Side-chain changes in a nanobody against a Roseateles DUF2218 protein

The site on this target, a DUF2218 domain-containing protein from Roseateles, poses a mixed chemical problem. Its helices place leucine, isoleucine and methionine among charged and polar side chains, and an adjoining loop presents a proline, an aspartate and backbone polar groups. A binder must cover the nonpolar patches without stranding the polar atoms beside them.

Target sequence, possibly one domain of the protein: MFTAQSHISTERADAFLFKLCKHFGRKVPVQFDASQGEVQFDAGLCRMQSQDGRLLFTCSATDRDSALMLTRIIDGHMAMLMKQPDLSLDWQWGSTDSPAAAGAFVPR

Starting nanobody (VHH, 115 residues): QVQLVESGGGLVQAGGSLRLSCAASGFTSRIVNMAWYRQAPGKEREWVAAIFVFSDSIKYADSVKGRFTISRDNAKNTVYLQMNSLKPEDTAVYYCYVRSLRHYWGQGTQVTVSA

Predicted starting complex, target first:
């Protein structure tokens, strides 16, 4: 199981959570309320939590390429909401994953 | 080898139309989103339109809503920008952008709208 986490600090955390969940829910199963969301992608799972002016993300999948692609999907949609289509969040990978997950996972 | 090739720019009178194309090739991973940006002389590059492939969502900058249409040909990995009712303020170099595992930019195509 490969797991990546990220966050963004914003006063719009609740609004972004709602928009992301509505957006993804057009295509995949989503369950959410005012402060939490869960998106069931074909390739894995992404959870969102808004708390104290932060929007937290956790993406997980059974294989590395799927987990990495989930992070890119979140990056792309956050880029849309922030009107910076080339934006990428800073992702932290689980300590039990491959050595590449130690904060230098994404090759360029 | 990833390549983005823009075409379709040119000179057009105000009120006219142009269609930009961006042929994307060499991708080995899923495409997350595709977009058009533009940069006018002396201004910062600005977003114009985007397609988010996973969600089939399309977004436009306020300045082009109702006049521009972004579309995609999945079979050819080509993205288009149909620009109608063009105004002199639309004059800019238009850049194709693709997000996959990395960010990719095209070389740009000039659009000039004369009064």
């Amino acid at each position: 199981m490969f797991t990546a986490q990220s966050h963004i600090s914003t006063e719009r955390a609740d609004a972004f959570l709602f928009k992301l969940c509505k957006h993804f829910g057009r295509k995949v199963p989503v369950q959410f309320d005012a402060s939490q969301g869960e998106v069931q992608f074909d390739a894995g799972l992404c959870r969102m939590q808004s708390q104290d002016g932060r929007l937290l993300f956790t993406c997980s999948a059974t294989d590395r390429d799927s987990a990495l692609m989930l992070t890119r999907i979140i990056d792309g949609h956050m880029a849309m909401l922030m009107k910076q289509p080339d934006l990428s969040l800073d992702w932290q990978w689980g300590s039990t994953d491959s050595p590449a997950a130690a904060g230098a996972f994404v090759p360029r | 080898q990833v390549q983005l090739v823009e075409s379709g720019g040119g000179l057009v009178q105000a009120g006219g139309s142009l269609r930009l194309s961006c042929a994307a090739s060499g991708f080995t991973s899923r495409i997350v989103n595709m977009a058009w940006y533009r940069q006018a002389p002396g201004k910062e590059r600005e977003w114009v339109a985007a397609i988010f492939v996973f969600s089939d969502s399309i977004k436009y900058a306020d300045s082009v809503k109702g006049r521009f249409t972004i579309s995609r040909d999945n079979a050819k990995n080509t993205v288009y920008l149909q620009m109608n009712s063009l105004k002199p303020e639309d004059t800019a170099v238009y850049y194709c952008y693709v997000r996959s595992l990395r960010h990719y930019w095209g070389q740009g195509t000039q659009v000039t709208v004369s009064a």

All structures were computed, and each reported change in binding reflects how a structure prediction model rated that variant's interface, not a measurement. Residues are numbered sequentially along each chain, not by an antibody scheme. Each design was built on and compared with the template, the best sequence up to that point.

(1) R30K+S57D+L101Y was predicted to impair binding severely. In the nanobody's CDR1, Lys30 lay against target Met69 as arginine had. In CDR2, Asp57 kept the hydrogen bond to target His23 and added a salt bridge to Arg26. In CDR3, Tyr101 retained leucine's contacts with target Leu68, Met69 and Arg72 and added a hydrogen bond to the Asp65 backbone. These apparent gains did not explain the loss, and the starting sequence remained the template.

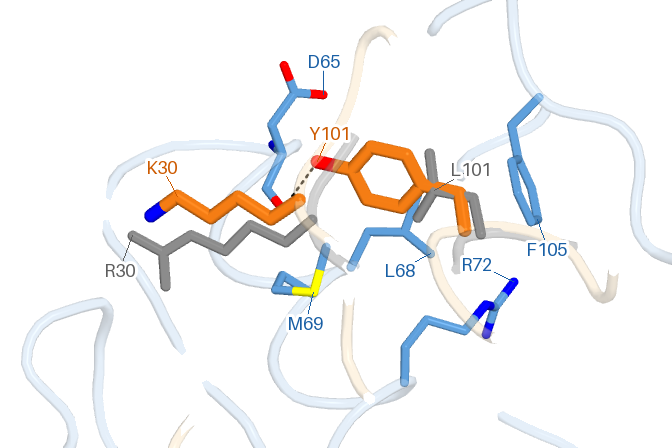
L101Y and R30K near target Asp65, Leu68, Met69 and Arg72, with old side chains gray, new ones orange and target residues blue. Dashes in these pictures mark polar contacts in a single prediction; the discussion ignores those that don't recur across predictions.

(2) S55A+D56G+H103S strengthened the modelled interaction. In CDR2, Ser55 had hydrogen-bonded to target His23 and His77, whereas Ala55 simply rested against His23; Gly56 gave up aspartate's salt bridge to Lys27. In CDR3, Ser103 stayed against target Asp86 and bonded to it in place of Ser88. Nanobody Phe52 and Lys59 lost contact with target Gly76 and Met80, respectively. The surrendered polar bonds may have barely repaid the cost of shedding water, but no single change could be credited. All three entered the template.

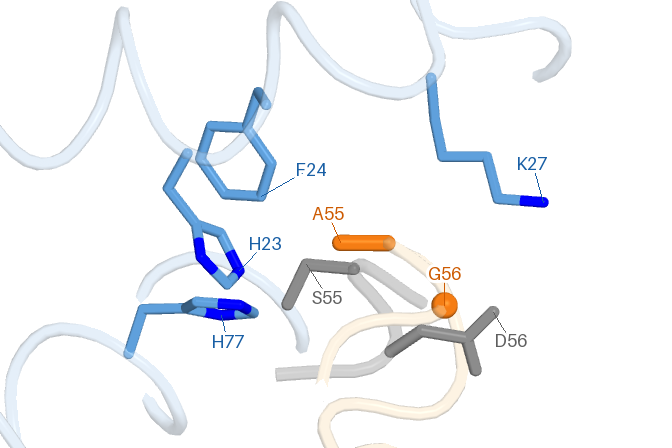
S55A and D56G beside target His23, Phe24, Lys27 and His77.

(3) With Y97N, the modelled interaction became much weaker. Tyr97, in CDR3, had lain against target Pro85 and hydrogen-bonded to its backbone. The shorter asparagine only grazed the proline, and a new bond from nanobody Asn33 to the target's Gly76 backbone did not compensate. Aromatic rings pair well with proline, so both the ring and its reach probably mattered.

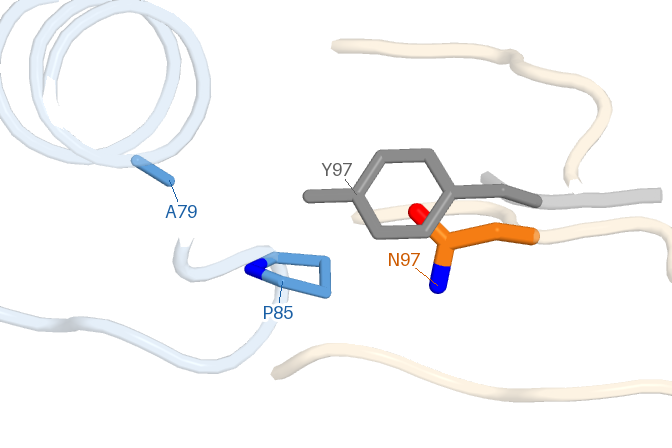
Y97N next to target Ala79 and Pro85.

(4) Y97T was also predicted to impair binding, though less severely. Threonine made no consistent contact with the target, and nanobody Arg99 lost its own bond to the Pro85 backbone. Nanobody Phe54 shifted from target Ile73 to Val28, and Lys59 regained Met80. A hydroxyl on so short a side chain apparently could not stand in for tyrosine, which was retained.

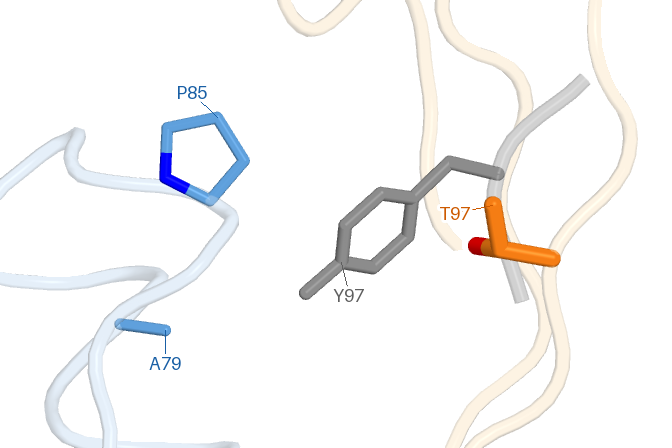
Y97T with target Ala79 and Pro85.

(5) R99G sharply weakened the modelled interaction. Arg99, in CDR3, had lain over target Gly76 while hydrogen-bonding to Ser88 and the backbone of Pro85 and Leu87. The glycine variant could not be placed reliably on the target. Arginine's long chain ends in several hydrogen-bond donors, and its removal probably cost a tie between the target's helix and loop.

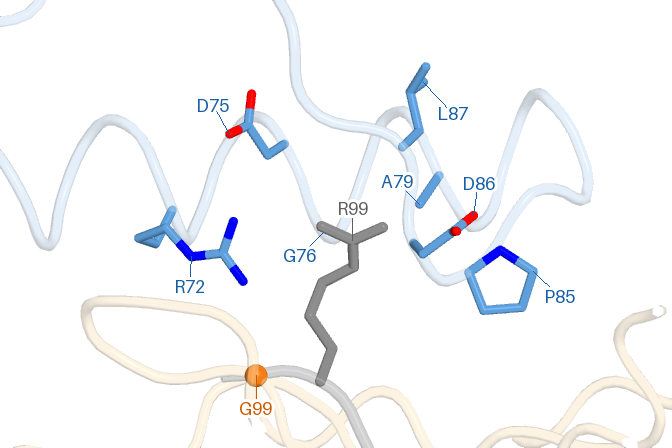
R99G amid target Arg72, Asp75, Gly76, Pro85 and Leu87.

(6) A large loss of binding was predicted for A50I+F52E+L101W. CDR2 Ile50 reached target Met80 and CDR3 Trp101 lay against Arg72, firming up contacts that had been marginal. Glu52 in CDR2 hydrogen-bonded to target His23 and His77 but lost phenylalanine's contact with Met80, and nanobody Arg99 left Gly76. Burying a carboxylate where a ring had been may have been costly, although its effect was not isolated.

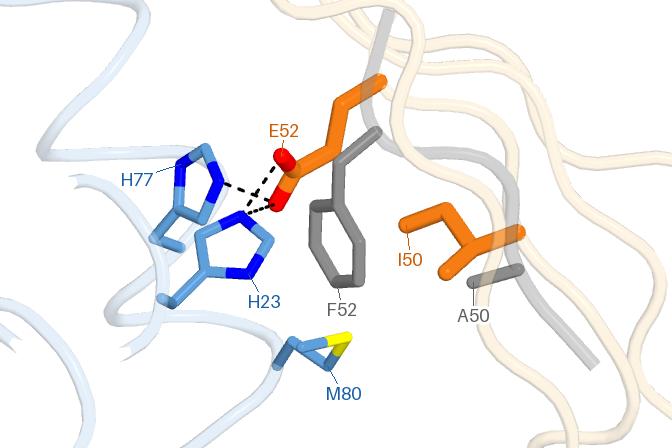
F52E and A50I facing target His23, His77 and Met80.

(7) R99Y was predicted to impair binding. Tyrosine lay against target Asp75 and Gly76 and kept the bond to Ser88, but lost both of arginine's bonds to the loop backbone. Nanobody Asn33 gained a bond to the target's Gly76 backbone, and Phe54 exchanged Ile73 for Val28. The penalty was smaller than with glycine, suggesting that a long side chain with a polar tip did part of arginine's job.

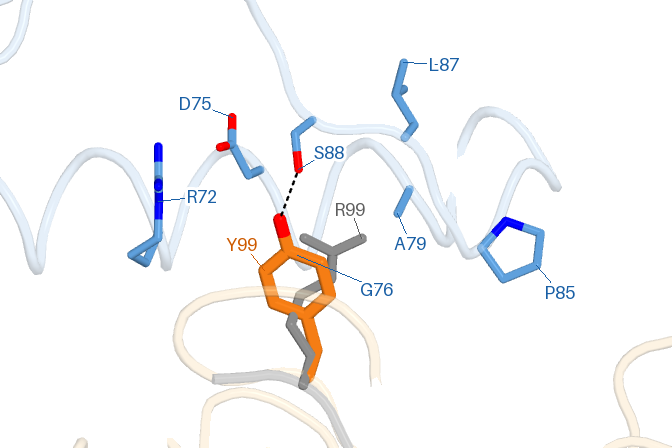
R99Y among target Asp75, Gly76, Pro85, Leu87 and Ser88.

(8) The modelled interaction was far weaker with F54L+G56M+R99N. In CDR2, Leu54 kept target Ile73 but lost phenylalanine's contact with Phe41, while Met56 reached Lys27 hardly better than glycine. Asn99 abandoned the target loop and bonded to Arg72, as did nanobody Ser103. The lost loop bonds were a plausible cause, given the single changes at position 99, but the other two changes may have contributed.

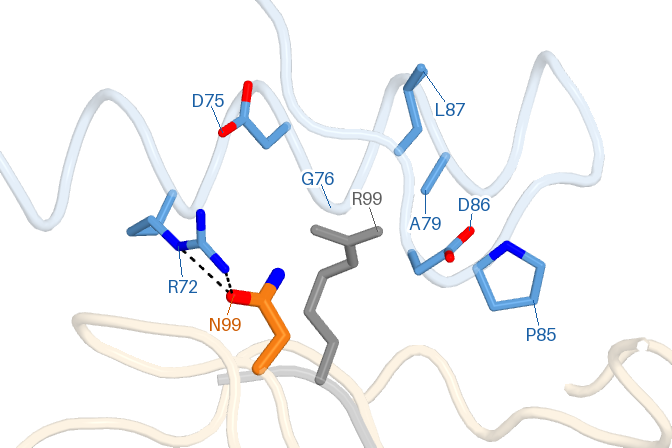
R99N with target Arg72, Gly76, Pro85 and Leu87.

(9) V32I+F52W+Y97L was predicted to impair binding greatly. In the template, CDR1 Val32 had touched target Arg72 and Ile73, Phe52 had covered His23, His77 and Met80, and Tyr97 had held Pro85. No dependable complex emerged, so the new contacts were unknown. Leucine could not supply tyrosine's hydrogen bond, and the two enlarged side chains may have crowded the helix.

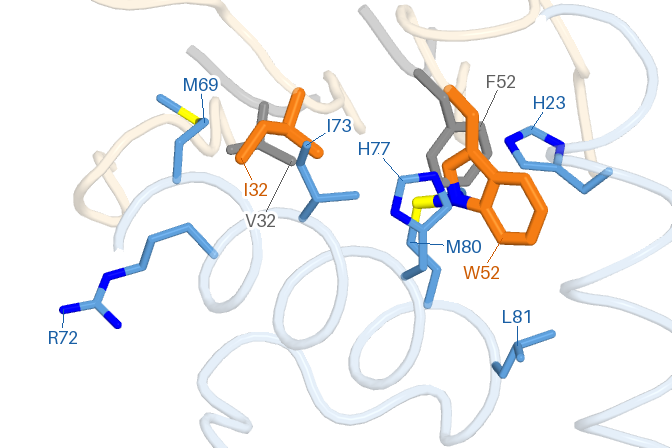
F52W and V32I near target His23, Arg72, Ile73, His77 and Met80.

(10) R99F made the modelled interaction much weaker, and left the nanobody's position uncertain. Phenylalanine could form none of arginine's side-chain bonds to target Pro85, Leu87 and Ser88. It differs from the less damaging tyrosine only by a hydroxyl, which suggested that this position needed hydrogen bonding as well as bulk.

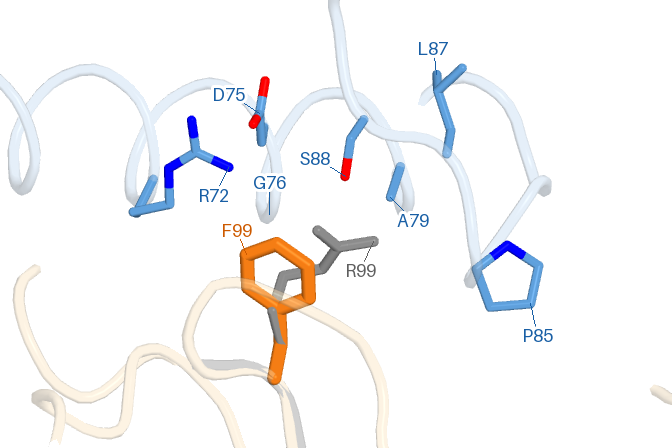
R99F laid onto the template's pose, near target Asp75, Gly76, Pro85, Leu87 and Ser88.

(11) For V32A+N33S+A55R, predicted binding fell steeply. Val32 had rested on target Arg72 and Ile73, its CDR1 neighbor Asn33 had grazed Gly76, and Ala55 had sat against His23. The variant had no well-defined binding mode. Alanine offered less nonpolar surface at position 32, and arginine may have brought charge into a partly hydrophobic spot, but these effects could not be separated.

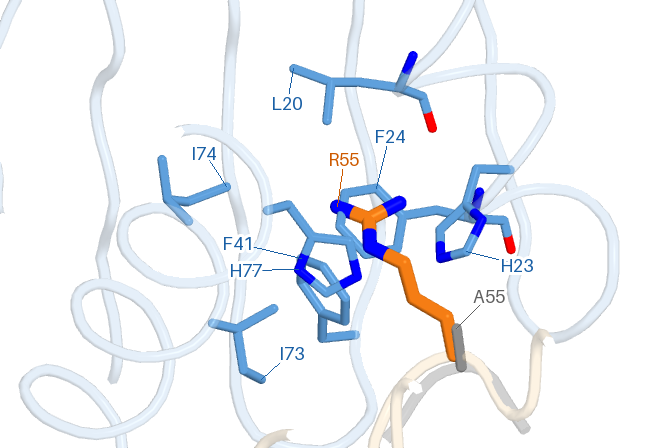
A55R laid onto the template's pose, near target His23, Phe24, Phe41, Ile73 and His77.

(12) F52Y was predicted to improve binding substantially. Phenylalanine had lain against target His23, His77 and Met80; tyrosine kept Met80 but otherwise touched Ala79 and Pro85, where the helix gives way to the loop. Nanobody Ala55 gained contact with His77, and Arg99 now formed a salt bridge with target Asp75. No hydrogen bond was seen for the added hydroxyl, so the benefit may have come from a reseating of the interface. This design became the template.

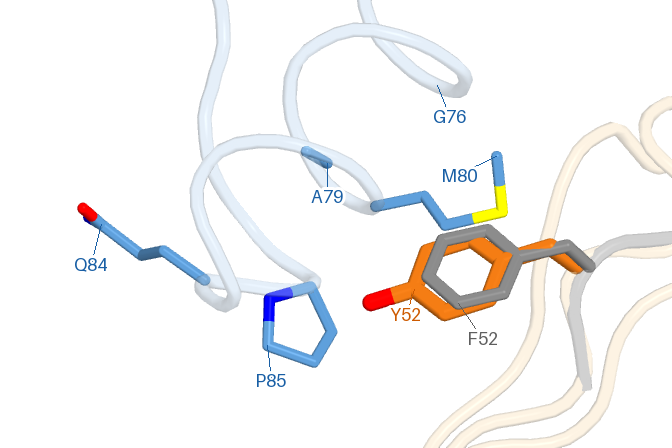
F52Y, with the old binder laid onto the new pose, beside target Gly76, Ala79, Met80, Gln84 and Pro85.

(13) Y52V+F54Y+L101F greatly weakened the modelled interaction. Tyr52 had spanned target Ala79, Met80 and Pro85, Phe54 had touched Ile73 and His77, and Leu101 had covered Leu68 and Met69, with a backbone bond to Arg72. The variant's placement was too uncertain to assign contacts. Valine was probably too short to replace the ring at position 52, though the other changes could also have hurt.

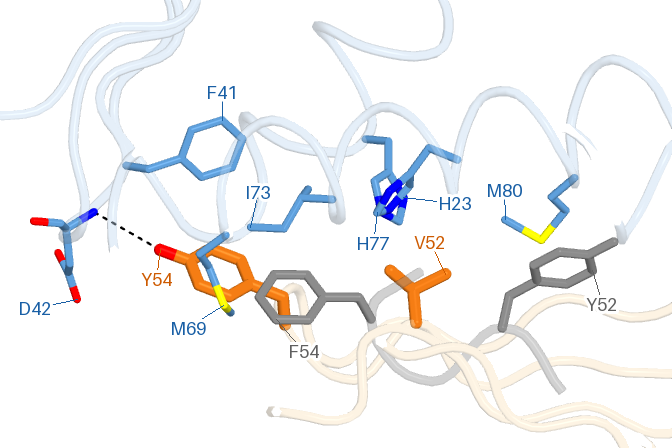
F54Y and Y52V near target His23, Phe41, Ile73, His77 and Met80.

(14) R99E was predicted to impair binding heavily, and gave no trustworthy arrangement of the two chains. In this template, Arg99 lay along target Arg72, Asp75 and Gly76, paired with the Asp75 carboxylate and bonded to Pro85, Leu87 and Ser88. Glutamate would probably repel Asp75, and it could not donate hydrogen bonds to backbone carbonyls.

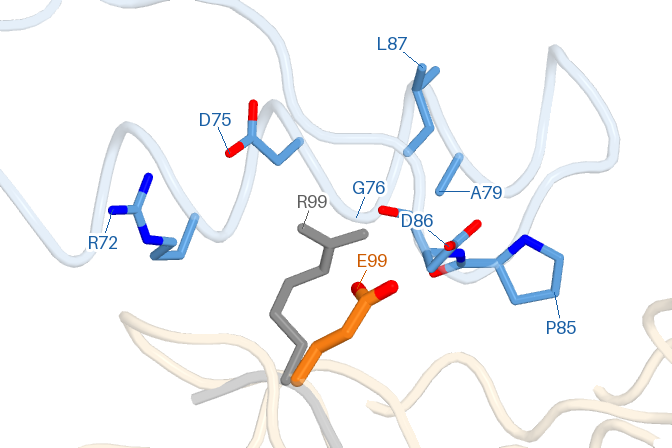
R99E laid onto the template's pose, among target Arg72, Asp75, Gly76, Pro85 and Leu87.

(15) A55F left predicted binding essentially unchanged. Phenylalanine kept alanine's contacts with target His77 and Met80 and added Phe24, while nanobody Phe54 gained Phe24 and Lys27. The position evidently had room for a ring, but the extra contact brought no modelled advantage, and Ala55 stayed in the template.

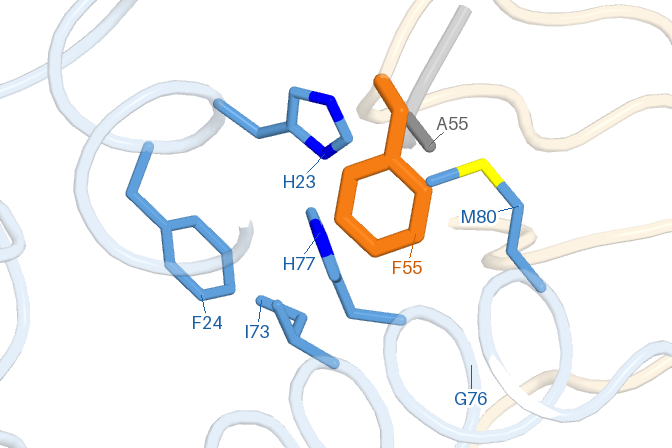
A55F next to target Phe24, His77 and Met80.

(16) With R99V, the modelled interaction was far weaker, and no reliable bound position was found. Short, branched and nonpolar, valine could neither pair with target Asp75 nor reproduce arginine's bonds to the loop, which probably accounted for the loss. Arg99 was kept.

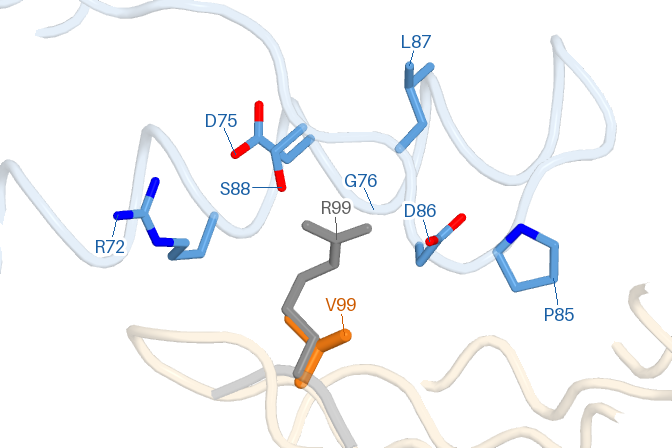
R99V laid onto the template's pose, near target Asp75, Gly76, Pro85, Leu87 and Ser88.

Design 12, carrying F52Y+S55A+D56G+H103S, was the best overall. Its interface was modelled with confidence, and it was predicted to bind far better than the starting nanobody.

Final sequence: QVQLVESGGGLVQAGGSLRLSCAASGFTSRIVNMAWYRQAPGKEREWVAAIYVFAGSIKYADSVKGRFTISRDNAKNTVYLQMNSLKPEDTAVYYCYVRSLRSYWGQGTQVTVSA

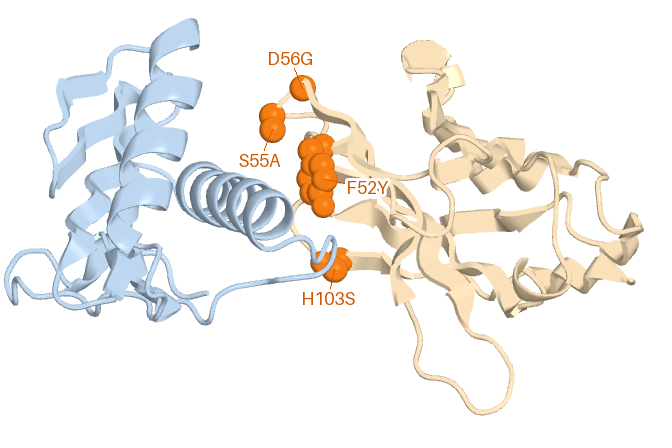
The final complex, with the target pale blue, the nanobody pale orange and side chains that differ from the start as orange spheres.

The predictions favored a binder that held the target's helix and adjoining loop together. Nanobody position 99 called for arginine, long and positive, to pair with target Asp75 and bond to Pro85, Leu87 and Ser88. Tyrosine was preferred at position 52, against target Ala79, Met80 and Pro85, and at position 97, which finally lay against Asp86. Framework Tyr37 and Trp47 also enclosed target Pro85, although neither was varied.

Along the helix, the favored design used nonpolar side chains: Val32 on target Arg72, Phe54 on Ile73 and His77, and Leu101 on Leu68 and Met69. These were changed only in combinations, so their individual requirements remained uncertain. Position 55 accepted alanine or phenylalanine, and the salt bridge to target Lys27 proved dispensable in the model. The predictions argued against short, acidic or purely nonpolar residues at position 99, small polar residues at position 97, and adding contacts for their own sake.